Shaping a nanobody against an EexN family lipoprotein

A phenylalanine on a helix near the end of the target chain offers a binder a broad hydrophobic ring, flanked by a leucine and a lysine. The target is an EexN family lipoprotein from Enterobacteriaceae, and the binder is a 118-residue nanobody.

Target sequence: MKKNIIIVAFISLIGASGCDDKIYDVSYYKDHKEQAIETIKQCKDGSIKDENCKNAKAAIKELNSEKLFKDTLK

Starting nanobody: QWQLVESGGGLVQAGGSLRLSCTASGFPVSSVFIGWYRQTAGNEREWVALITIRGGTDYADSVKGRFTISRDNAKNTVYLQMNSLKPEDTAVYYCAALDYDPGPRLHWGQGTPVTVSS

The predicted pose of the binder on its target:
């Protein structure tokens, strides 16, 4: 039996919860709106202070403006 | 005093191409969400394409793969390249720019008519 699948899954989980938070770009947050909203909440309460704050806010602003452009005209 | 002036409309055979231009004055095209709508007689205006401040683009499903929006900041102009035109693309094409002051609204050009003949 191969143990490599289990090891890869555990390594990925540990890395995701580790000491270095990943920096997601604006495009990522546009595709993950609920995560962007949660990130903004964490930025407001001080739990996050890295580049994710800027990127998540930019993503939500861009999504709202795209919706306004498409919907405001009626 | 935002102004948008469309040009490039005309009569074209089905399967042909046209490039529309929208030249802005009073603001940089790079500072706004800007794009294209179209309207057939007796119908509401329908969204066609947009380009974001960051340069991202999006299209209505009916034109994806045939139309391309682009921006030339030096000329303060937005383009709509329309390829593989169909009679269903016959409409008046309007340039529109999103303004947030004092609240969100679109500024419109006068429109440029496009007729695609069979």
């Amino acid at each position: 039996m191969k143990k490599n699948i289990i090891i890869v899954a555990f390594i990925s989980l540990i890395g995701a919860s580790g000491c270095d938070d990943k920096i997601y770009d604006v495009s990522y947050y546009k595709d993950h709106k609920e995560q962007a909203i949660e990130t903004i909440k964490q930025c407001k309460d001080g739990s996050i202070k890295d580049e994710n704050c800027k990127n998540a806010k930019a993503a939500i602003k861009e999504l709202n403006s795209e919706k306004l452009f498409k919907d405001t005209l009626k | 005093q935002w102004q948008l002036v469309e040009s490039g409309g005309g009569l074209v055979q089905a399967g042909g191409s046209l490039r529309l231009s929208c030249t802005a004055s009073g603001f940089p095209v790079s500072s706004v969400f800007i794009g294209w709508y179209r309207q057939t007689a007796g119908n509401e205006r329908e969204w066609v394409a947009l380009i974001t401040i960051r340069g991202g683009t999006d299209y209505a499903d009916s034109v994806k793969g045939r139309f391309t929006i682009s921006r030339d900041n030096a000329k303060n102009t937005v383009y709509l390249q329309m390829n593989s035109l169909k009679p269903e693309d016959t409409a008046v094409y309007y340039c529109a720019a999103l303004d947030y002051d004092p609240g969100p609204r679109l500024h419109w050009g006068q429109g440029t008519p496009v007729t695609v003949s069979s």

That phenylalanine is Phe69. The starting nanobody meets it with framework residues Tyr37 and Trp47, Leu50 of CDR2 and Leu106 of CDR3, while its Arg54 and Asp58 form salt bridges to target Glu62 and Lys70. Numbering is sequential along each chain, not by an antibody scheme.

All structures and binding effects here are computed predictions, and experiments might show something different. Each mutant is compared with the template, the best design so far.

Q: Is the Ala96→Gly/Pro104→Gln/Leu106→Met mutant a poorer binder than the template?

A: Yes, it is predicted to be poorer. In the template's CDR3, Leu106 rests against target Phe69, while Ala96 and Pro104 graze Phe69 and Leu68 respectively. The mutant cannot be placed reliably on the target, and no single mutation can be blamed.

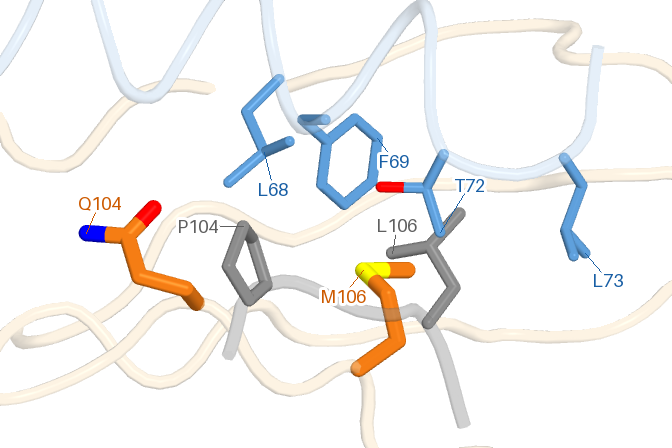
Leu106→Met and Pro104→Gln, with old side chains in gray, new ones in orange, and target Leu68, Phe69, Thr72 and Leu73 in blue. The close-ups each come from a single predicted structure, whose polar contacts are dashed; the text counts only contacts that most of the models share.

Q: Does Pro104→Ile alone hurt binding?

A: Yes, it is expected to hurt. The proline only brushes target Leu68, yet with isoleucine the binding position becomes uncertain. Proline restricts the backbone, so it may help hold CDR3 in shape.

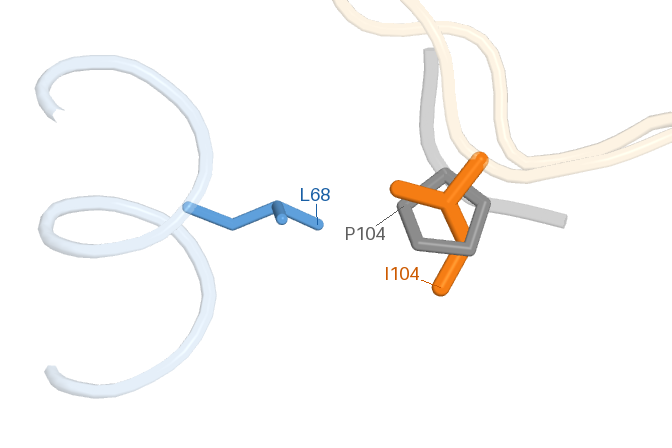
Pro104→Ile beside target Leu68.

Q: Is the effect of Ile34→Gly on affinity enhancing, neutral or detrimental?

A: Detrimental, by prediction. This CDR1 isoleucine hardly reaches target Phe69, and the mutant has no dependable bound arrangement. Removing the side chain may loosen the nanobody's own packing.

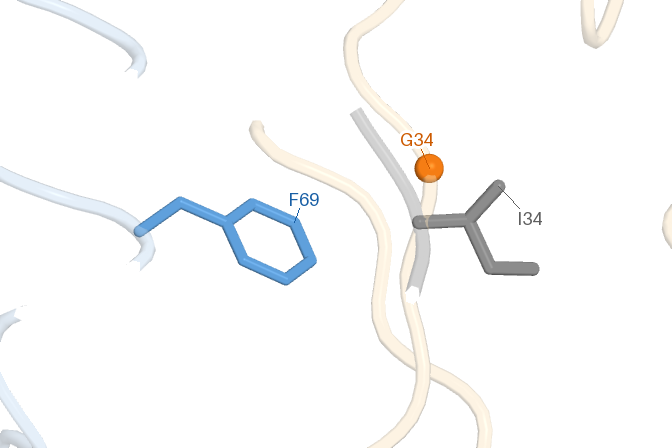
Ile34→Gly with target Phe69.

Q: How does Leu98→Met affect the bound state?

A: The modelled bound state is destabilised. Leu98 in CDR3 lies against target Ser65 and Leu68, whereas the methionine's contacts cannot be established. A branched leucine may fit this helix surface better than a longer, more flexible chain.

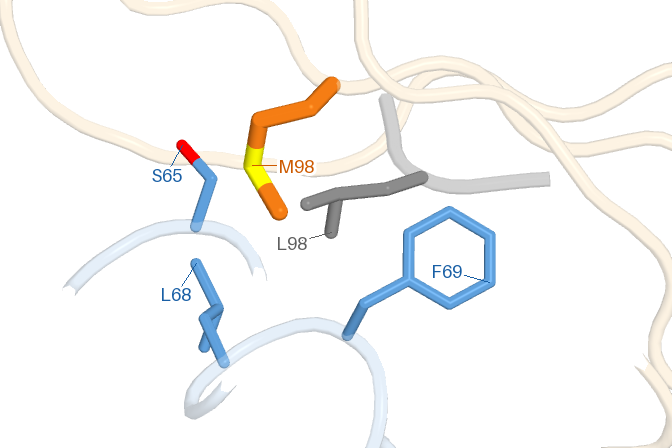
Leu98→Met with target Ser65, Leu68 and Phe69.

Q: Does Leu98→Pro make a poorer binder?

A: Yes, computed binding is poorer, with no trustworthy placement. Proline probably cannot match leucine's reach toward target Ser65 and Leu68, and it may also distort the backbone.

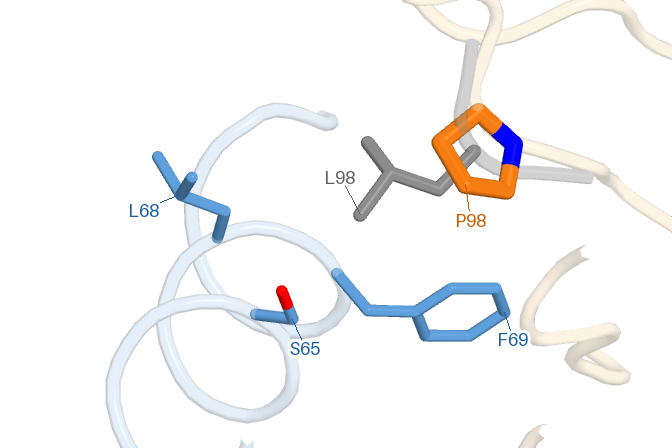
Leu98→Pro laid onto the template's pose, with target Ser65, Leu68 and Phe69.

Q: Does Arg105→Thr hurt binding?

A: Yes, predicted binding suffers. Arg105 in CDR3 only skims target Thr72, and the mutant's position is unresolved. The contacts do not explain this loss.

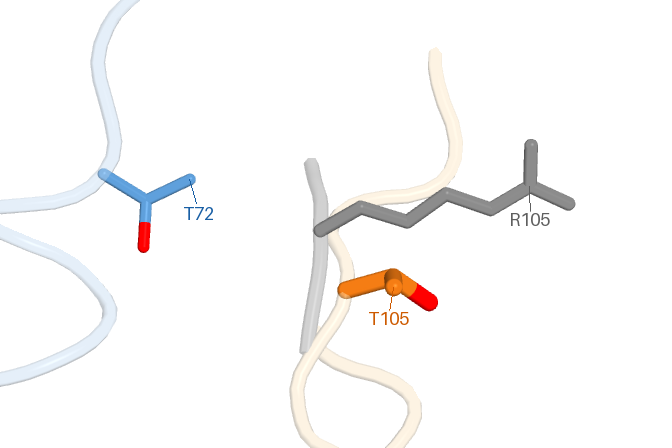
Arg105→Thr near target Thr72.

Q: Would you class Ile53→Pro as enhancing, neutral or detrimental?

A: Enhancing for predicted affinity, so Pro53 enters the template. Neither residue holds a steady target contact in this comparison. Proline may favor a useful CDR2 shape, though the contacts cannot confirm that.

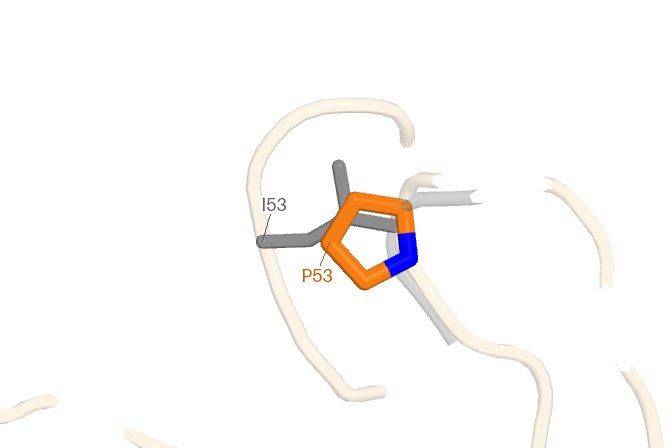
Ile53→Pro, with no target residue close enough to draw.

Q: What does Arg54→Ser do to the bound state?

A: It is predicted to destabilise it. The CDR2 arginine leans on target Val26 and forms a salt bridge with Glu62, despite sitting near the like charge of Lys30. Serine offers just a hydrogen bond to Glu62, and binder Thr52 loses its packing against that glutamate. Here the losses apparently outweigh any relief from repulsion.

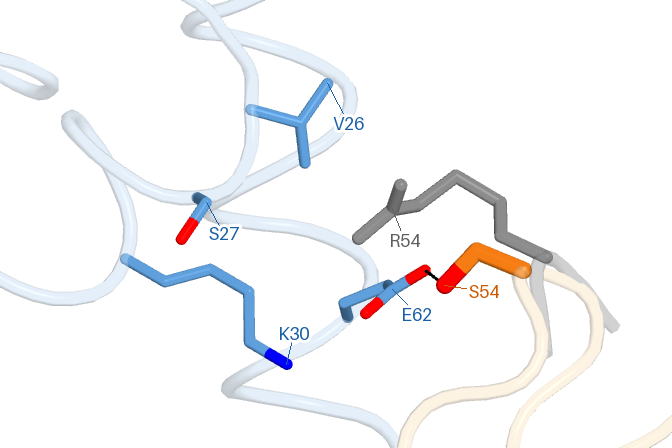
Arg54→Ser with target Val26, Ser27, Lys30 and Glu62.

Q: Is Gly35→Arg/Ala97→Leu/Pro104→His a poorer binder than the template?

A: Yes, far poorer in the prediction, and no reliable complex emerges. In the template, Gly35 of CDR1 and Ala97 of CDR3 lightly touch target Phe69, and Pro104 now sits against Leu68. Larger residues could crowd the helix, but their individual effects cannot be separated.

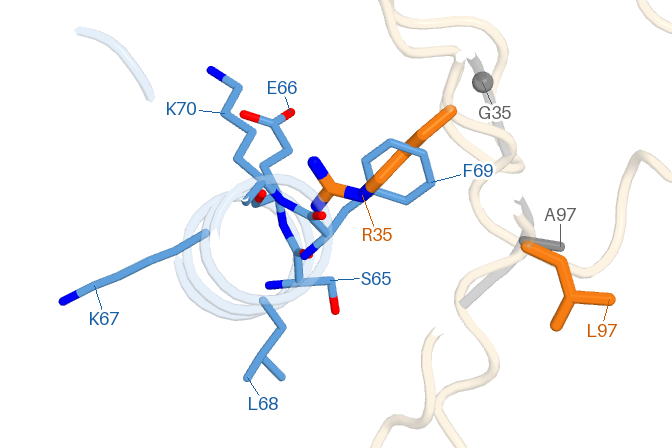
Gly35→Arg and Ala97→Leu laid onto the template's pose, with target Ser65 through Lys70.

Q: Does Leu106→Lys hurt binding?

A: No, it is predicted to help, and Lys106 is carried forward. Leucine contacts target Phe69 and Thr72. Lysine lies along Phe69 and Lys74 and hydrogen-bonds to the backbone of Leu68, Phe69, Asp71 and Lys74. Its carbon chain seems to preserve hydrophobic contact while its amino group caps exposed carbonyls at the helix end. Elsewhere, binder Tyr37 gains packing against target Lys70 and Thr72, while binder Thr52 loses contact with Glu62.

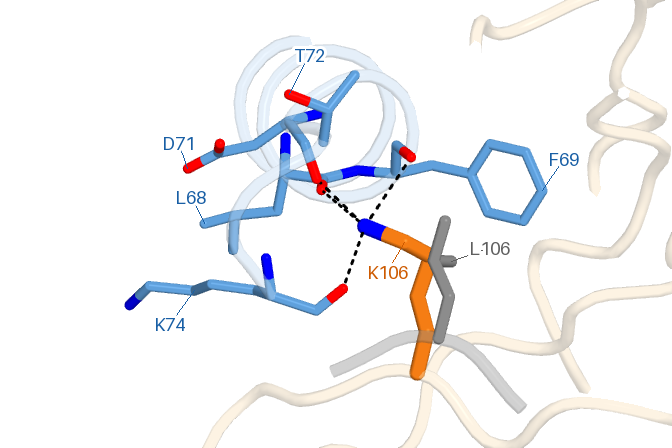
Leu106→Lys with target Leu68, Phe69, Asp71, Thr72 and Lys74.

Q: On this template, is Arg54→Ser enhancing, neutral or detrimental?

A: Detrimental again to computed affinity. The contact with target Val26 and the salt bridge to Glu62 disappear, and serine scarcely reaches the glutamate, apparently giving little in return.

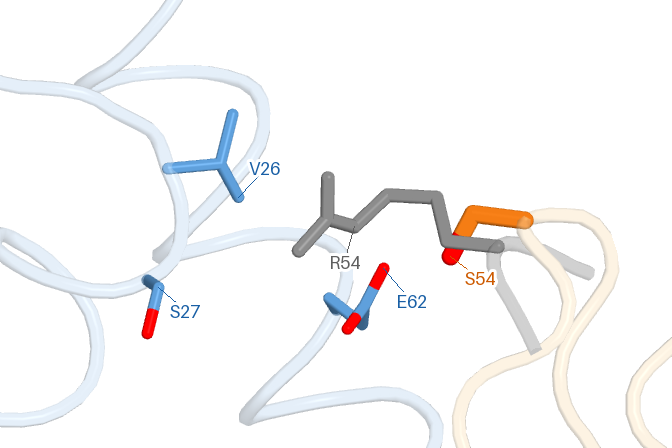
Arg54→Ser with target Val26, Ser27 and Glu62.

Q: How would you characterise the impact of Leu50→Val on the bound state?

A: Its predicted stability is about the same, so the template keeps leucine. The shorter valine retains contact with target Phe69 but loses Lys70, while binder Phe33 gains contact with Phe69. These changes may offset each other.

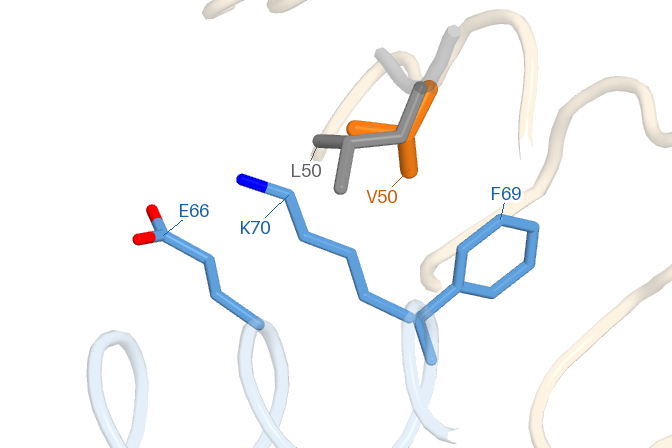
Leu50→Val with target Glu66, Phe69 and Lys70.

Q: Is the Gly35→Tyr mutant a poorer binder?

A: Yes, it is expected to be far poorer, and it has no credible docking position. Gly35 makes only glancing contact with target Phe69, but having no side chain may leave room for the ring. That would also fit the large loss in the mutant containing Arg35.

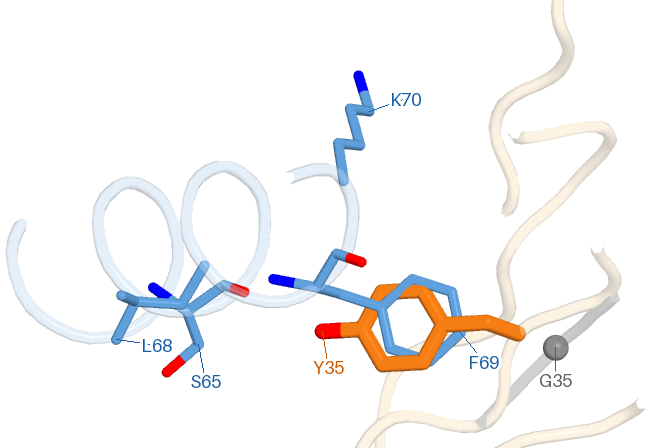
Gly35→Tyr laid onto the template's pose, with target Ser65, Leu68, Phe69 and Lys70.

Q: Does Phe33→Arg hurt binding?

A: Yes, modelled binding suffers greatly. The CDR1 phenylalanine spans target Glu62, Ser65 and Glu66, while the arginine mutant cannot be positioned with confidence. Nearby glutamates do not guarantee that a positive charge will help, and this spot seems to need nonpolar packing.

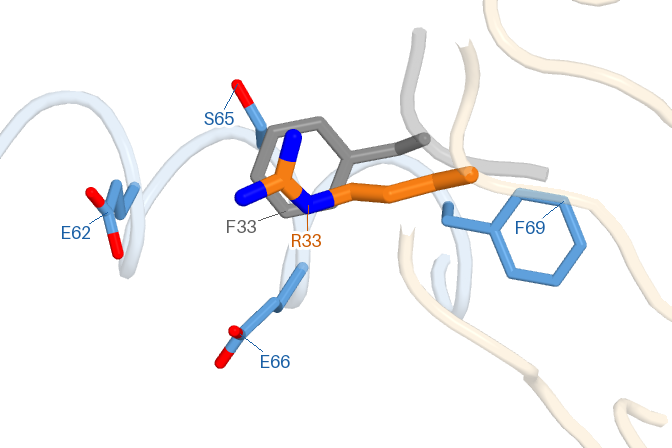
Phe33→Arg with target Glu62, Ser65, Glu66 and Phe69.

Q: Is Phe33→Leu/Arg54→Ser/Asp58→Gln enhancing, neutral or detrimental?

A: Enhancing, by prediction, and all three mutations join the template. Leu33 keeps the contacts with target Ser65 and Glu66 and exchanges Glu62 for Phe69. Ser54 gives up the salt bridge but touches target Val26 and hydrogen-bonds to Glu62, with a backbone bond as well. In CDR2, Gln58 replaces the salt bridge to target Lys70 with hydrogen bonds to Glu66 and Lys70. Binder Thr52 also gains a hydrogen bond to Glu62 and packing against Glu62 and Glu66.

Since Ser54 alone is unfavorable on both earlier templates, its value may depend on its neighbours. Perhaps the smaller Leu33 lets CDR2 settle around target Glu62, but no mutant isolates the source of the gain.

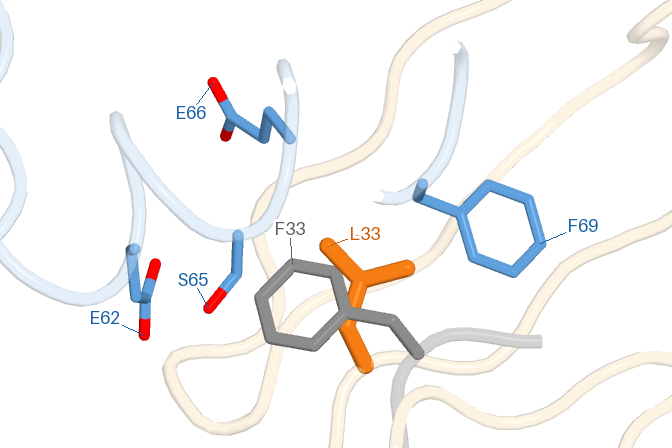
Phe33→Leu with target Glu62, Ser65, Glu66 and Phe69.

Q: How does Leu50→Phe affect the bound state?

A: Its computed stability is essentially unaltered, and leucine stays. Both side chains contact target Glu66, Phe69 and Lys70. Together with the valine result, this suggests that position 50 tolerates hydrophobic residues of different sizes.

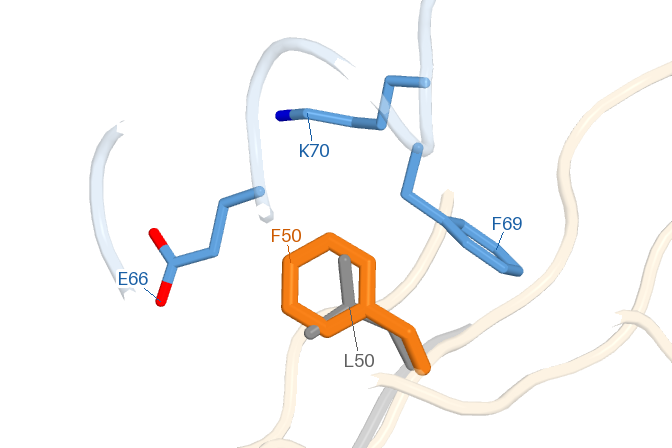
Leu50→Phe with target Glu66, Phe69 and Lys70.

Q: Does Leu98→Phe make a poorer binder?

A: Yes, it is predicted to be poorer. The ring keeps leucine's contacts with target Ser65 and Leu68 and adds Phe69, but binder Tyr100 loses its hydrogen bond to Ser65. The extra bulk may displace that neighbour. As with methionine and proline, the shape seems to fit less well than leucine's.

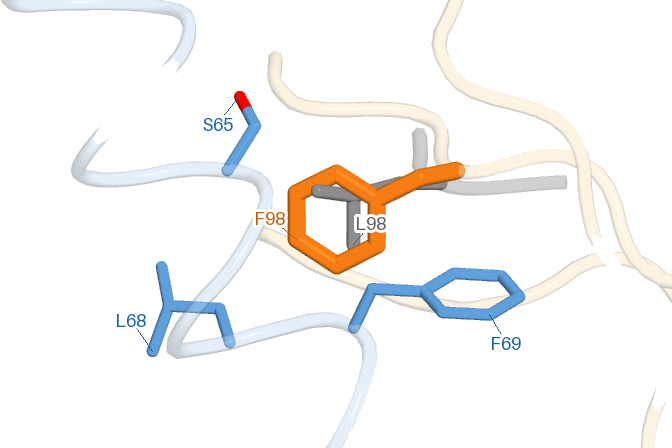
Leu98→Phe with target Ser65, Leu68 and Phe69.

The best design overall carries Phe33→Leu/Ile53→Pro/Arg54→Ser/Asp58→Gln/Leu106→Lys. It is predicted to bind far better than the starting nanobody, with moderate confidence in the modelled interface.

Final nanobody: QWQLVESGGGLVQAGGSLRLSCTASGFPVSSVLIGWYRQTAGNEREWVALITPSGGTQYADSVKGRFTISRDNAKNTVYLQMNSLKPEDTAVYYCAALDYDPGPRKHWGQGTPVTVSS

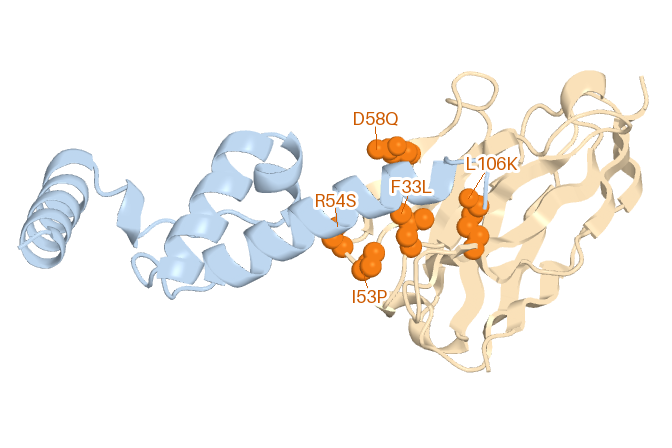
The whole final complex, with the target pale blue, the binder pale orange and side chains that differ from the start as orange spheres.

The predictions favor a binder that surrounds target Phe69 with nonpolar and aromatic side chains: Leu33, Tyr37, Trp47, Ala96 and a hydrophobic residue at 50. Beside them, binder Leu98, Tyr100 and Pro104 cover target Leu68, with Tyr100 hydrogen-bonding to Ser65. At the helix end, they favor lysine at binder position 106, which joins Tyr37 in bonding to the target backbone. In CDR2 they favor Pro53 and the neutral polar set of Thr52, Ser54 and Gln58, facing target Glu62, Glu66 and Lys70, though Ser54 is favored only in company with Leu33 and Gln58.

The same predictions argue against bulk at binder position 35, arginine at 33, and methionine, proline or phenylalanine at 98. They also favor keeping Ile34, Pro104 and Arg105, since even a residue with little target contact can be costly to replace.